The target was acyl carrier protein from Erwiniaceae bacteria. Its binding site centered on a loop that mixed hydrophobic and basic side chains, flanked by a short helical segment and an acidic patch. The binder was an antibody Fv made of heavy-chain (HC) and light-chain (LC) variable domains.

Target sequence: MVDDTQARVMALIEPWNGRSLLTFRKKTLTPEMSLNLDMKLDPEDAAECLQNVFDAFGMDSDEVAFSRYYPKNPGEAIPLTIGMLVESARARQWCYD

Starting design: VH: QVQLQESGPGLVKPSETLSLTCTVSGFSISDFSIHWVRQAPGKGLEWLGVITLDGDTPYNTPFTSRLTISVDTSKNQFSLKLSSVTAADTAVYYCARATDEVLDHWGQGTLVTVSS VL: EIVLTQSPDFQSVTPKEKVTITCRASQSVVRNLHWYQQKPDQSPKLLIKHRSTLESGIPSRFSGSGSGTDFTLTINSLEAEDAATYYCQQTYGAPLTFGQGTKLEIK

Predicted structure:
């Protein structure tokens, strides 16, 4: 009845929501925030975060075309948003790329 | 060229206030926060607190009633005051510059001894 | 507060050998674990940030690994200049905390 997918995905991402030493605060996560551009996770951390989310929803993280979000030229990066993870989790498959 | 230098009196009497300054250069103080850390002789490192870019001052719990951290932006100086000191406050005091993520540069430290 | 426990507290080591130091956190710090080197009478110096990323200017013989609660600093081929005390530090929780330190001496 009630769809809790977004809440579940947010809970799995929250450990990666680091504390800024400049402000000494954590961010409020939203679906519009990106793992790569807003949270600034390096490739290894983002891959682990994706793996955790995908495992929880029975998905295969190898479906993600990772180089689109972490290209050689950082200026070409496509945002990897929390909302993309939520929508894919609802579908039980990666919905992008 | 990034430099942080602590200064203050080496000796403070019990019950008085310990006052230190940290003078910084080689970077813009609008881009980095300054944290204070101390180390009792022969002991490990203890985080004291920070003045954030927006002026908030989170302190480590044991120090909330005695610690004041402040900044004078016109002098590139950060200050630490610790009131009601005892021998347990004898330590080397460091200021350290923080990026968003880490303490990437530390001052040389200054020893403060609390003794009669 | 997150407690970091290092092992060993002290180690006497021979140059050229591999040295491993561990840091265990009382709760997960995910990736927010950093390593510092402190030589006698000096301030701490950042070696490794976020478990495994070497700070600029740090020799490649230093490496870090781990995640969650268990982390390791490795010195692959020890040099005499590496005699120091090593601290892990977490920035995940408040307050910021350090491990108790591991002192390395050269035999």
């Amino acid at each position: 009845m009630v769809d809790d997918t977004q809440a579940r995905v947010m809970a799995l991402i929250e450990p990666w929501n680091g504390r800024s030493l400049l402000t000494f605060r954590k961010k409020t996560l939203t679906p519009e925030m990106s793992l790569n551009l807003d949270m600034k996770l390096d490739p290894e951390d983002a891959a682990e975060c994706l793996q955790n989310v995908f495992d929880a929803f029975g998905m295969d993280s190898d479906e993600v075309a990772f180089s689109r979000y972490y290209p050689k030229n950082p200026g070409e990066a496509i945002p990897l948003t929390i909302g993309m993870l939520v929508e894919s989790a609802r579908a039980r498959q990666w919905c992008y790329d | 060229q990034v430099q942080l230098q602590e200064s203050g009196p080496g000796l403070v009497k019990p019950s008085e206030t310990l006052s230190l300054t940290c003078t910084v250069s080689g970077f813009s103080i609008s881009d980095f926060s300054i944290h204070w850390v101390r180390q009792a002789p022969g002991k490990g490192l203890e985080w004291l607190g920070v003045i954030t870019l927006d002026g908030d001052t989170p302190y480590n719990t044991p120090f909330t009633s005695r610690l004041t951290i402040s900044v004078d932006t016109s002098k590139n100086q950060f200050s630490l005051k610790l009131s009601s000191v005892t021998a347990a406050d004898t330590a080397v005091y460091y200021c350290a510059r923080a990026t968003d993520e880490v303490l990437d540069h530390w001052g040389q430290g200054t020893l403060v001894t609390v003794s009669s | 507060e997150i407690v970091l426990t290092q092992s060993p507290d002290f180690q006497s080591v021979t140059p050229k050998e591999k040295v491993t130091i561990t840091c265990r956190a009382s709760q997960s710090v995910v990736r927010n674990l950093h390593w510092y080197q402190q030589k006698p009478d000096q301030s701490p110096k950042l070696l490794i940030k976020h478990r495994s990323t070497l700070e600029s200017g740090i020799p490649s013989r230093f490496s870090g690994s781990g995640s969650g609660t268990d982390f390791t600093l490795t010195i692959n081929s020890l040099e005499a200049e590496d005699a120091a005390t090593y601290y892990c530090q977490q920035t995940y929780g408040a307050p910021l905390t350090f491990g108790q330190g591991t002192k390395l001496e050269i035999k």

All structures and binding effects described here were computed rather than observed. Numbering runs sequentially along each chain, and antibody residues are marked HC or LC, while unmarked ones belong to the target. Each candidate was built on the running best and compared with it.

The first candidate combined LC arginine 31 to leucine with LC threonine 91 to asparagine. The arginine had rested against Trp16 and formed a salt bridge with Asp45, while the threonine had touched Leu21. When binding was evaluated, the pair was predicted to hurt it. LC Leu31 still touched Trp16 and Asp45 but offered no charge, and LC Asn91 added hydrogen bonds to the Arg19 backbone. The lost salt bridge may have outweighed those bonds, though the two effects were not separated. The starting design stayed the running best.

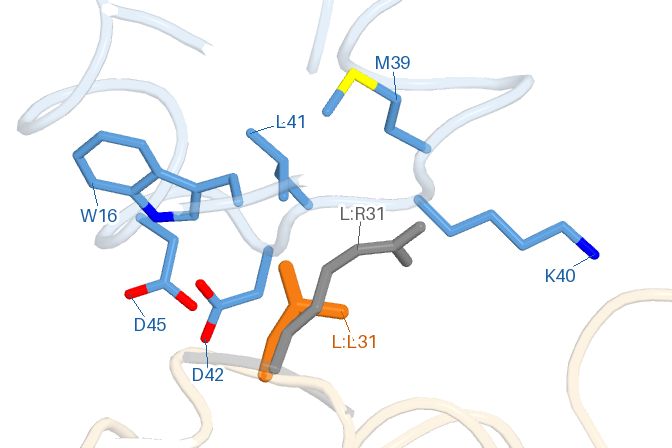
LC arginine 31 to leucine near Trp16 and Asp45, with the old binder laid onto the new pose, the old side chain gray, the new one orange and target residues blue. Dashes in these pictures mark polar contacts in a single prediction; only those that persist from model to model count as bonds in the text.

Next came HC alanine 98 to proline, in CDR-H3, where the alanine had touched Leu21. The computed call was better binding, and this candidate became the running best. Proline reached both Leu21 and Leu22. Nearby, HC Phe32 gained contact with Leu22 and HC Glu101 with Gly18 and Lys27, while HC Asp100 let go of Ser20 and Leu22. The proline ring probably supplied nonpolar surface for the two leucines and restrained the loop in a useful shape.

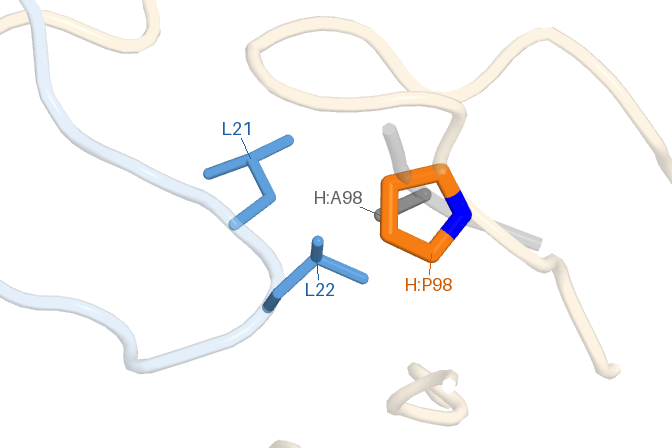
HC alanine 98 to proline beside Leu21 and Leu22, with the old binder overlaid on the new pose.

HC glutamate 101 to aspartate shortened a CDR-H3 side chain that had lain against Gly18 and paired with Lys27. The model estimated that this diminished binding. Aspartate kept the salt bridge and found Ser20 and the Leu21 backbone, but HC Asp100 lost its bonds to Leu21 and Lys27, and HC Pro98 lost Leu22. Keeping the charge on a shorter arm apparently unsettled the neighbors.

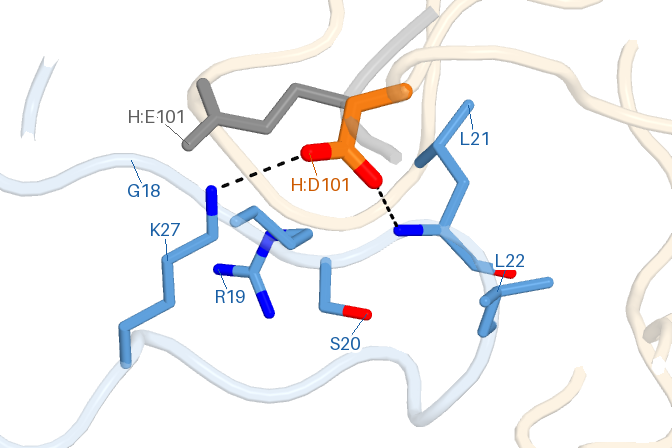
HC glutamate 101 to aspartate among Gly18, Ser20, Leu21 and Lys27.

In the same loop, HC threonine 99 to isoleucine replaced a residue that had only grazed Leu22. The predicted verdict was destabilizing for binding. Isoleucine made no lasting target contact, and LC Thr91 lost a hydrogen bond to Arg19. Direct contacts explained little here, so the effect may have passed through loop shape.

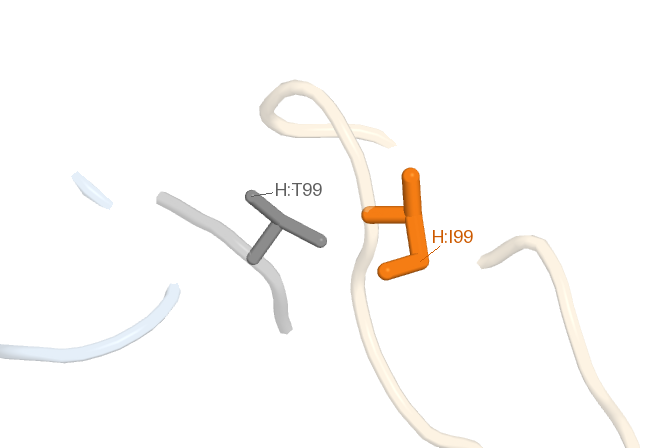
HC threonine 99 to isoleucine, with no target residue near enough to draw.

HC phenylalanine 32 to tyrosine added a hydroxyl to a CDR-H1 ring that had leaned on Leu22. The model returned essentially unaltered binding, and phenylalanine was retained. Tyrosine met Leu22 too, suggesting that the shared ring did the work.

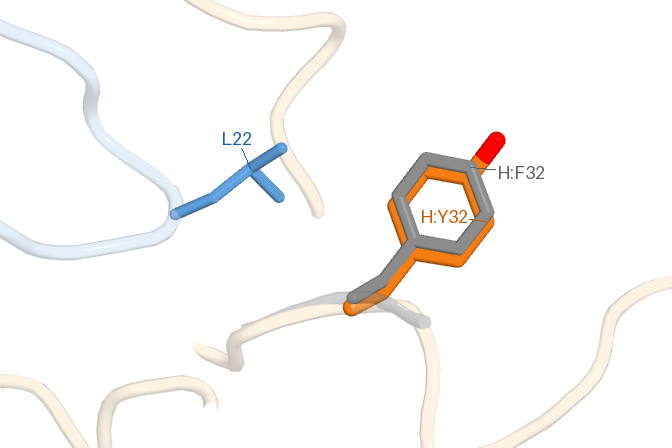
HC phenylalanine 32 to tyrosine next to Leu22.

Another candidate joined HC valine 102 to phenylalanine, in CDR-H3, with LC tyrosine 92 to glycine, in CDR-L3. The valine had scarcely reached Leu21, while the tyrosine had touched Lys26 and bonded to Arg19 through its own backbone. On evaluation, the pair helped predicted binding, and both substitutions entered the running best. LC Gly92 kept the backbone bond but gave up Lys26, HC Phe102 remained marginal to Leu21, and LC Asn32 gained a hydrogen bond to the Asn17 backbone. The loops may have settled more comfortably, but neither substitution could be credited alone.

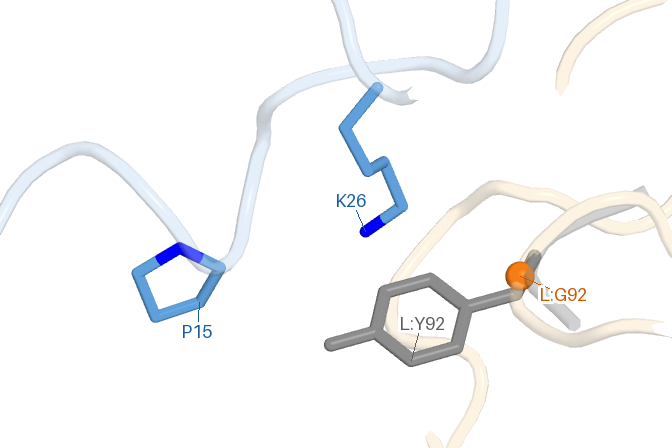
LC tyrosine 92 to glycine, shown with Pro15 and Lys26.

HC serine 33 to isoleucine was then paired with HC phenylalanine 102 to leucine. The CDR-H1 serine had hydrogen-bonded to the Leu21 backbone and touched Leu22, whereas the phenylalanine had only brushed Leu21. Here the computed call was far worse binding. Isoleucine still touched Leu22 but lost the hydrogen bond, and HC Leu102 stayed peripheral. In CDR-H2, HC Thr52 lost Thr23 and HC Leu53 lost its hold on Leu22. A bulky branch in place of a small hydroxyl plausibly displaced the target loop, although the second substitution may have contributed.

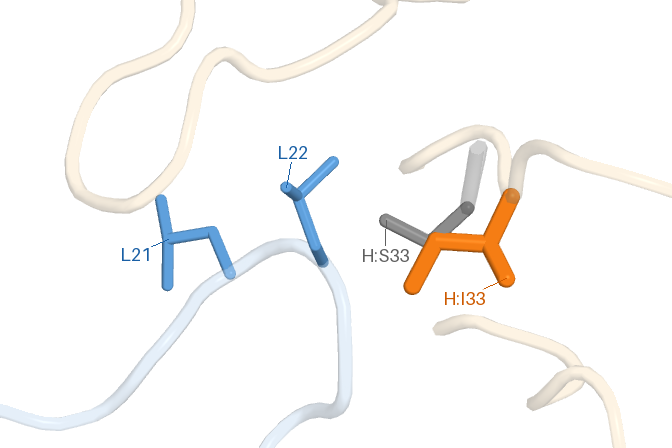
HC serine 33 to isoleucine beside Leu21 and Leu22, with the old binder overlaid on the new pose.

HC aspartate 100 to glutamate lengthened a CDR-H3 residue that had shared a backbone hydrogen bond with Leu21 and a salt bridge with Lys27. By the model's estimate, binding diminished. The backbone bond survived, but the salt bridge disappeared, as did one between LC Arg51 and Asp42. The acid's placement seemed to matter as well as its charge.

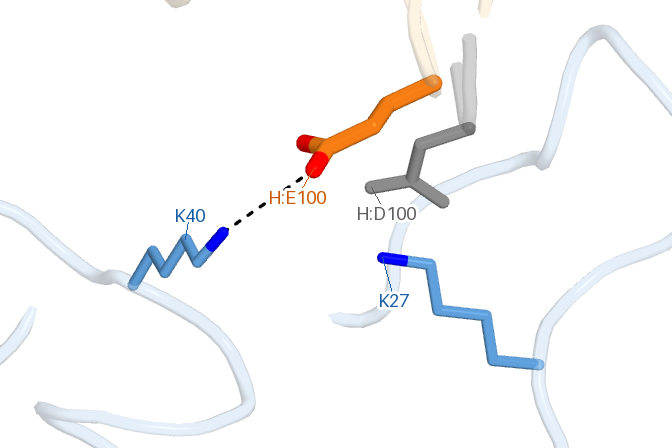
HC aspartate 100 to glutamate, shown with Lys27 and Lys40.

HC glutamate 101 to phenylalanine put an aromatic ring where the acid had contacted Gly18 and Arg19 and paired with Lys27. The modelled verdict was strongly destabilizing for binding. The ring lay against Gly18, Arg19 and Ser20, but neither it nor HC Asp100 formed a salt bridge with Lys27. Packing was apparently a poor replacement for charge pairing.

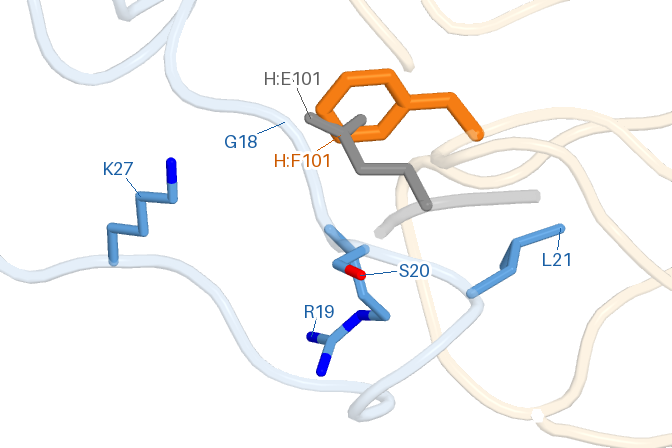
HC glutamate 101 to phenylalanine among Gly18, Arg19, Ser20 and Lys27.

HC aspartate 31 to lysine, in CDR-H1, came together with HC aspartate 100 to tryptophan. The former aspartate had sat at the fringe of Leu22, and the latter had bonded to Leu21 and Lys27. The model reported severely impaired binding. Lysine stayed at the fringe, while tryptophan kept the backbone bond and touched Leu22 but could not make the salt bridge. HC Glu101 also stopped packing against Lys27. A looser grip on that lysine was a likely cause, though the charge reversal at HC position 31 was never tested alone.

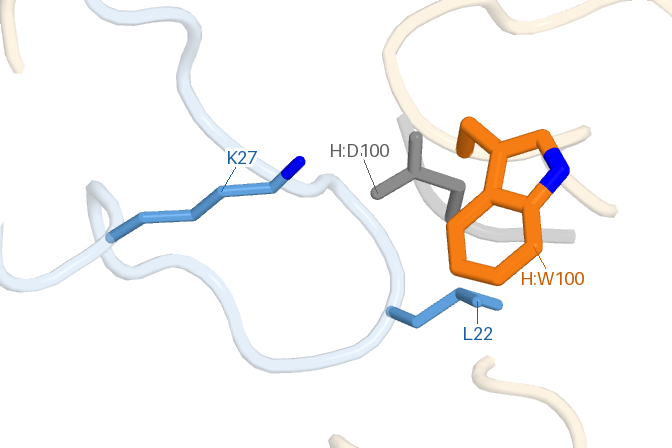
HC aspartate 100 to tryptophan near Leu22 and Lys27.

HC glutamate 101 to isoleucine placed a branched hydrocarbon at the position that had engaged Gly18, Arg19 and Lys27. Evaluation predicted that it hurt binding badly. Isoleucine only skimmed Arg19 and Leu21, HC Asp100 lost its salt bridge, and LC Arg31 traded its hydrogen bonds to the target backbone for a salt bridge with Asp45. As with phenylalanine, removing the acid seemed to disturb a wider polar network.

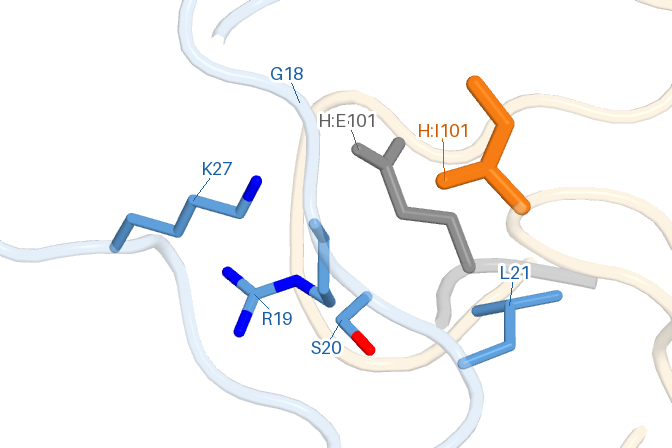
HC glutamate 101 to isoleucine, shown with Gly18, Arg19, Leu21 and Lys27.

LC arginine 31 to valine altered CDR-L1, where the arginine by then hydrogen-bonded to the backbones of Trp16 and Met39 and touched Leu41. The call on predicted binding was much worse. Valine contacted Trp16 and Asp45 but had no side-chain hydrogen-bond donor. Consistent with the earlier leucine candidate, this position appeared to need a long, polar, positively charged side chain.

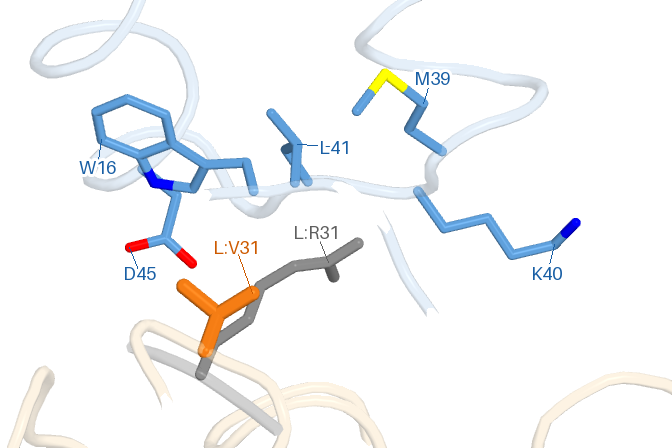
LC arginine 31 to valine near Trp16, Met39, Leu41 and Asp45.

HC leucine 53 to valine trimmed a CDR-H2 residue that had nestled against Leu22 and shared a backbone hydrogen bond with it. The model estimated no appreciable change in binding, so leucine stayed. Valine preserved both interactions, probably because the bond needed only the main chain and either side chain could cover Leu22.

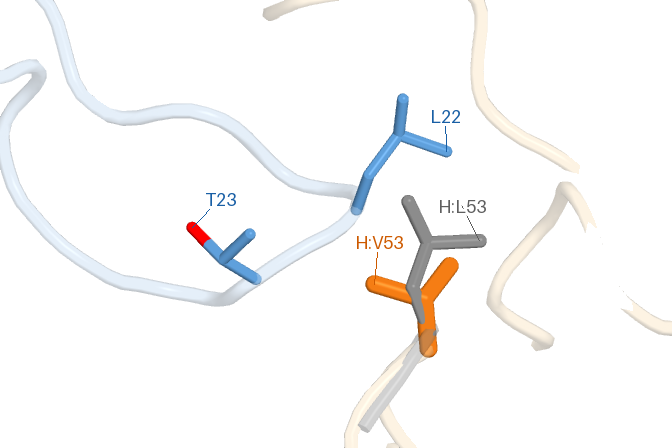
HC leucine 53 to valine beside Leu22 and Thr23.

HC glutamate 101 to asparagine was combined with LC asparagine 32 to aspartate. The glutamate had engaged Gly18, Arg19 and Lys27, and the CDR-L1 asparagine had bonded to the Asn17 backbone. The computed verdict on the pair was destabilizing for binding. HC Asn101 hydrogen-bonded to the Arg19 backbone, but the salt bridges to Lys27 were gone, and LC Asp32 hardly reached Gly18. Either loss could have contributed.

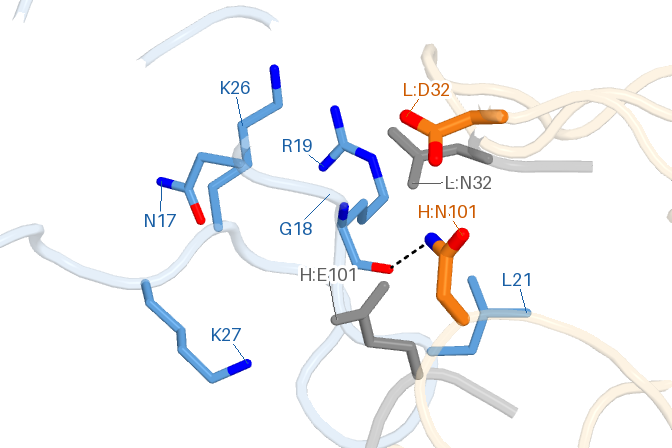
HC glutamate 101 to asparagine and LC asparagine 32 to aspartate among Asn17, Gly18, Arg19 and Lys27.

HC glutamate 101 to asparagine was also tried alone, replacing the same partner of Gly18, Arg19 and Lys27. The model's output was greatly impaired binding. Asparagine again bonded to the Arg19 backbone without pairing with Lys27, and LC Asn32 lost its Asn17 bond even though it was unchanged. This supported the need for an acid at HC position 101, but the contacts did not clearly explain why the double substitution had suffered less.

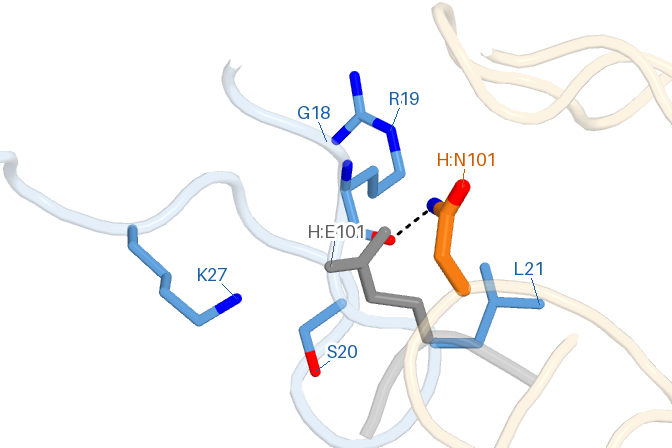
HC glutamate 101 to asparagine near Gly18, Arg19 and Lys27.

LC arginine 51 to lysine exchanged basic residues in CDR-L2, where the arginine had formed salt bridges with Asp42 and Asp45. When evaluated, it was predicted to help binding, and it joined the running best. Lysine kept both salt bridges. Its compact charged tip may have fitted the acidic patch better, although the unchanged partners left the reason uncertain.

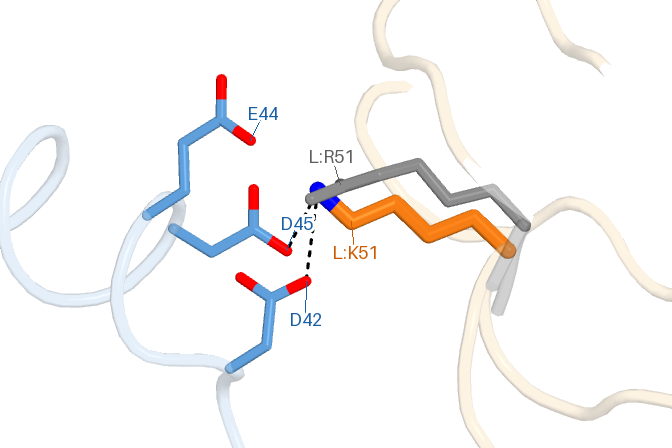
LC arginine 51 to lysine, shown with Asp42, Glu44 and Asp45.

The best design overall carried HC alanine 98 to proline, HC valine 102 to phenylalanine, LC arginine 51 to lysine and LC tyrosine 92 to glycine. Its predicted binding was far better than that of the starting design, and its interface was modelled with confidence.

Final design: VH: QVQLQESGPGLVKPSETLSLTCTVSGFSISDFSIHWVRQAPGKGLEWLGVITLDGDTPYNTPFTSRLTISVDTSKNQFSLKLSSVTAADTAVYYCARPTDEFLDHWGQGTLVTVSS VL: EIVLTQSPDFQSVTPKEKVTITCRASQSVVRNLHWYQQKPDQSPKLLIKHKSTLESGIPSRFSGSGSGTDFTLTINSLEAEDAATYYCQQTGGAPLTFGQGTKLEIK

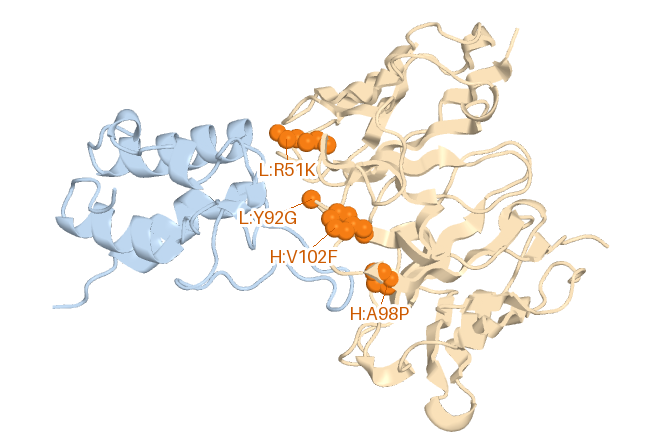
The whole final complex, with the target pale blue, the binder pale orange and side chains that differ from the start as orange spheres.

Against this target, the predictions favored a largely nonpolar cradle for Leu21, Leu22 and Phe24. HC Pro98 covered both leucines, while HC Trp47, HC Val50, HC Pro58, LC Ala94 and LC Leu96, none of which was varied, surrounded Phe24. Beside Leu22 there was some freedom, with phenylalanine or tyrosine accepted at HC position 32 and leucine or valine at HC position 53. HC Ser33, HC His35 and HC Asp100 fastened the Leu21 backbone with hydrogen bonds.

Around that core, the predictions favored charges with the proper reach: aspartate at HC position 100 and glutamate at HC position 101 for Lys27, lysine at LC position 51 for Asp42 and Asp45, and arginine at LC position 31 for the Trp16 and Met39 backbones. HC Phe102 and LC Gly92 were supported only as a pair. The changes to avoid were resizing or neutralizing either of those CDR-H3 acids, putting an aliphatic residue at LC position 31 or isoleucine at HC position 99, and probably adding bulk at HC position 33.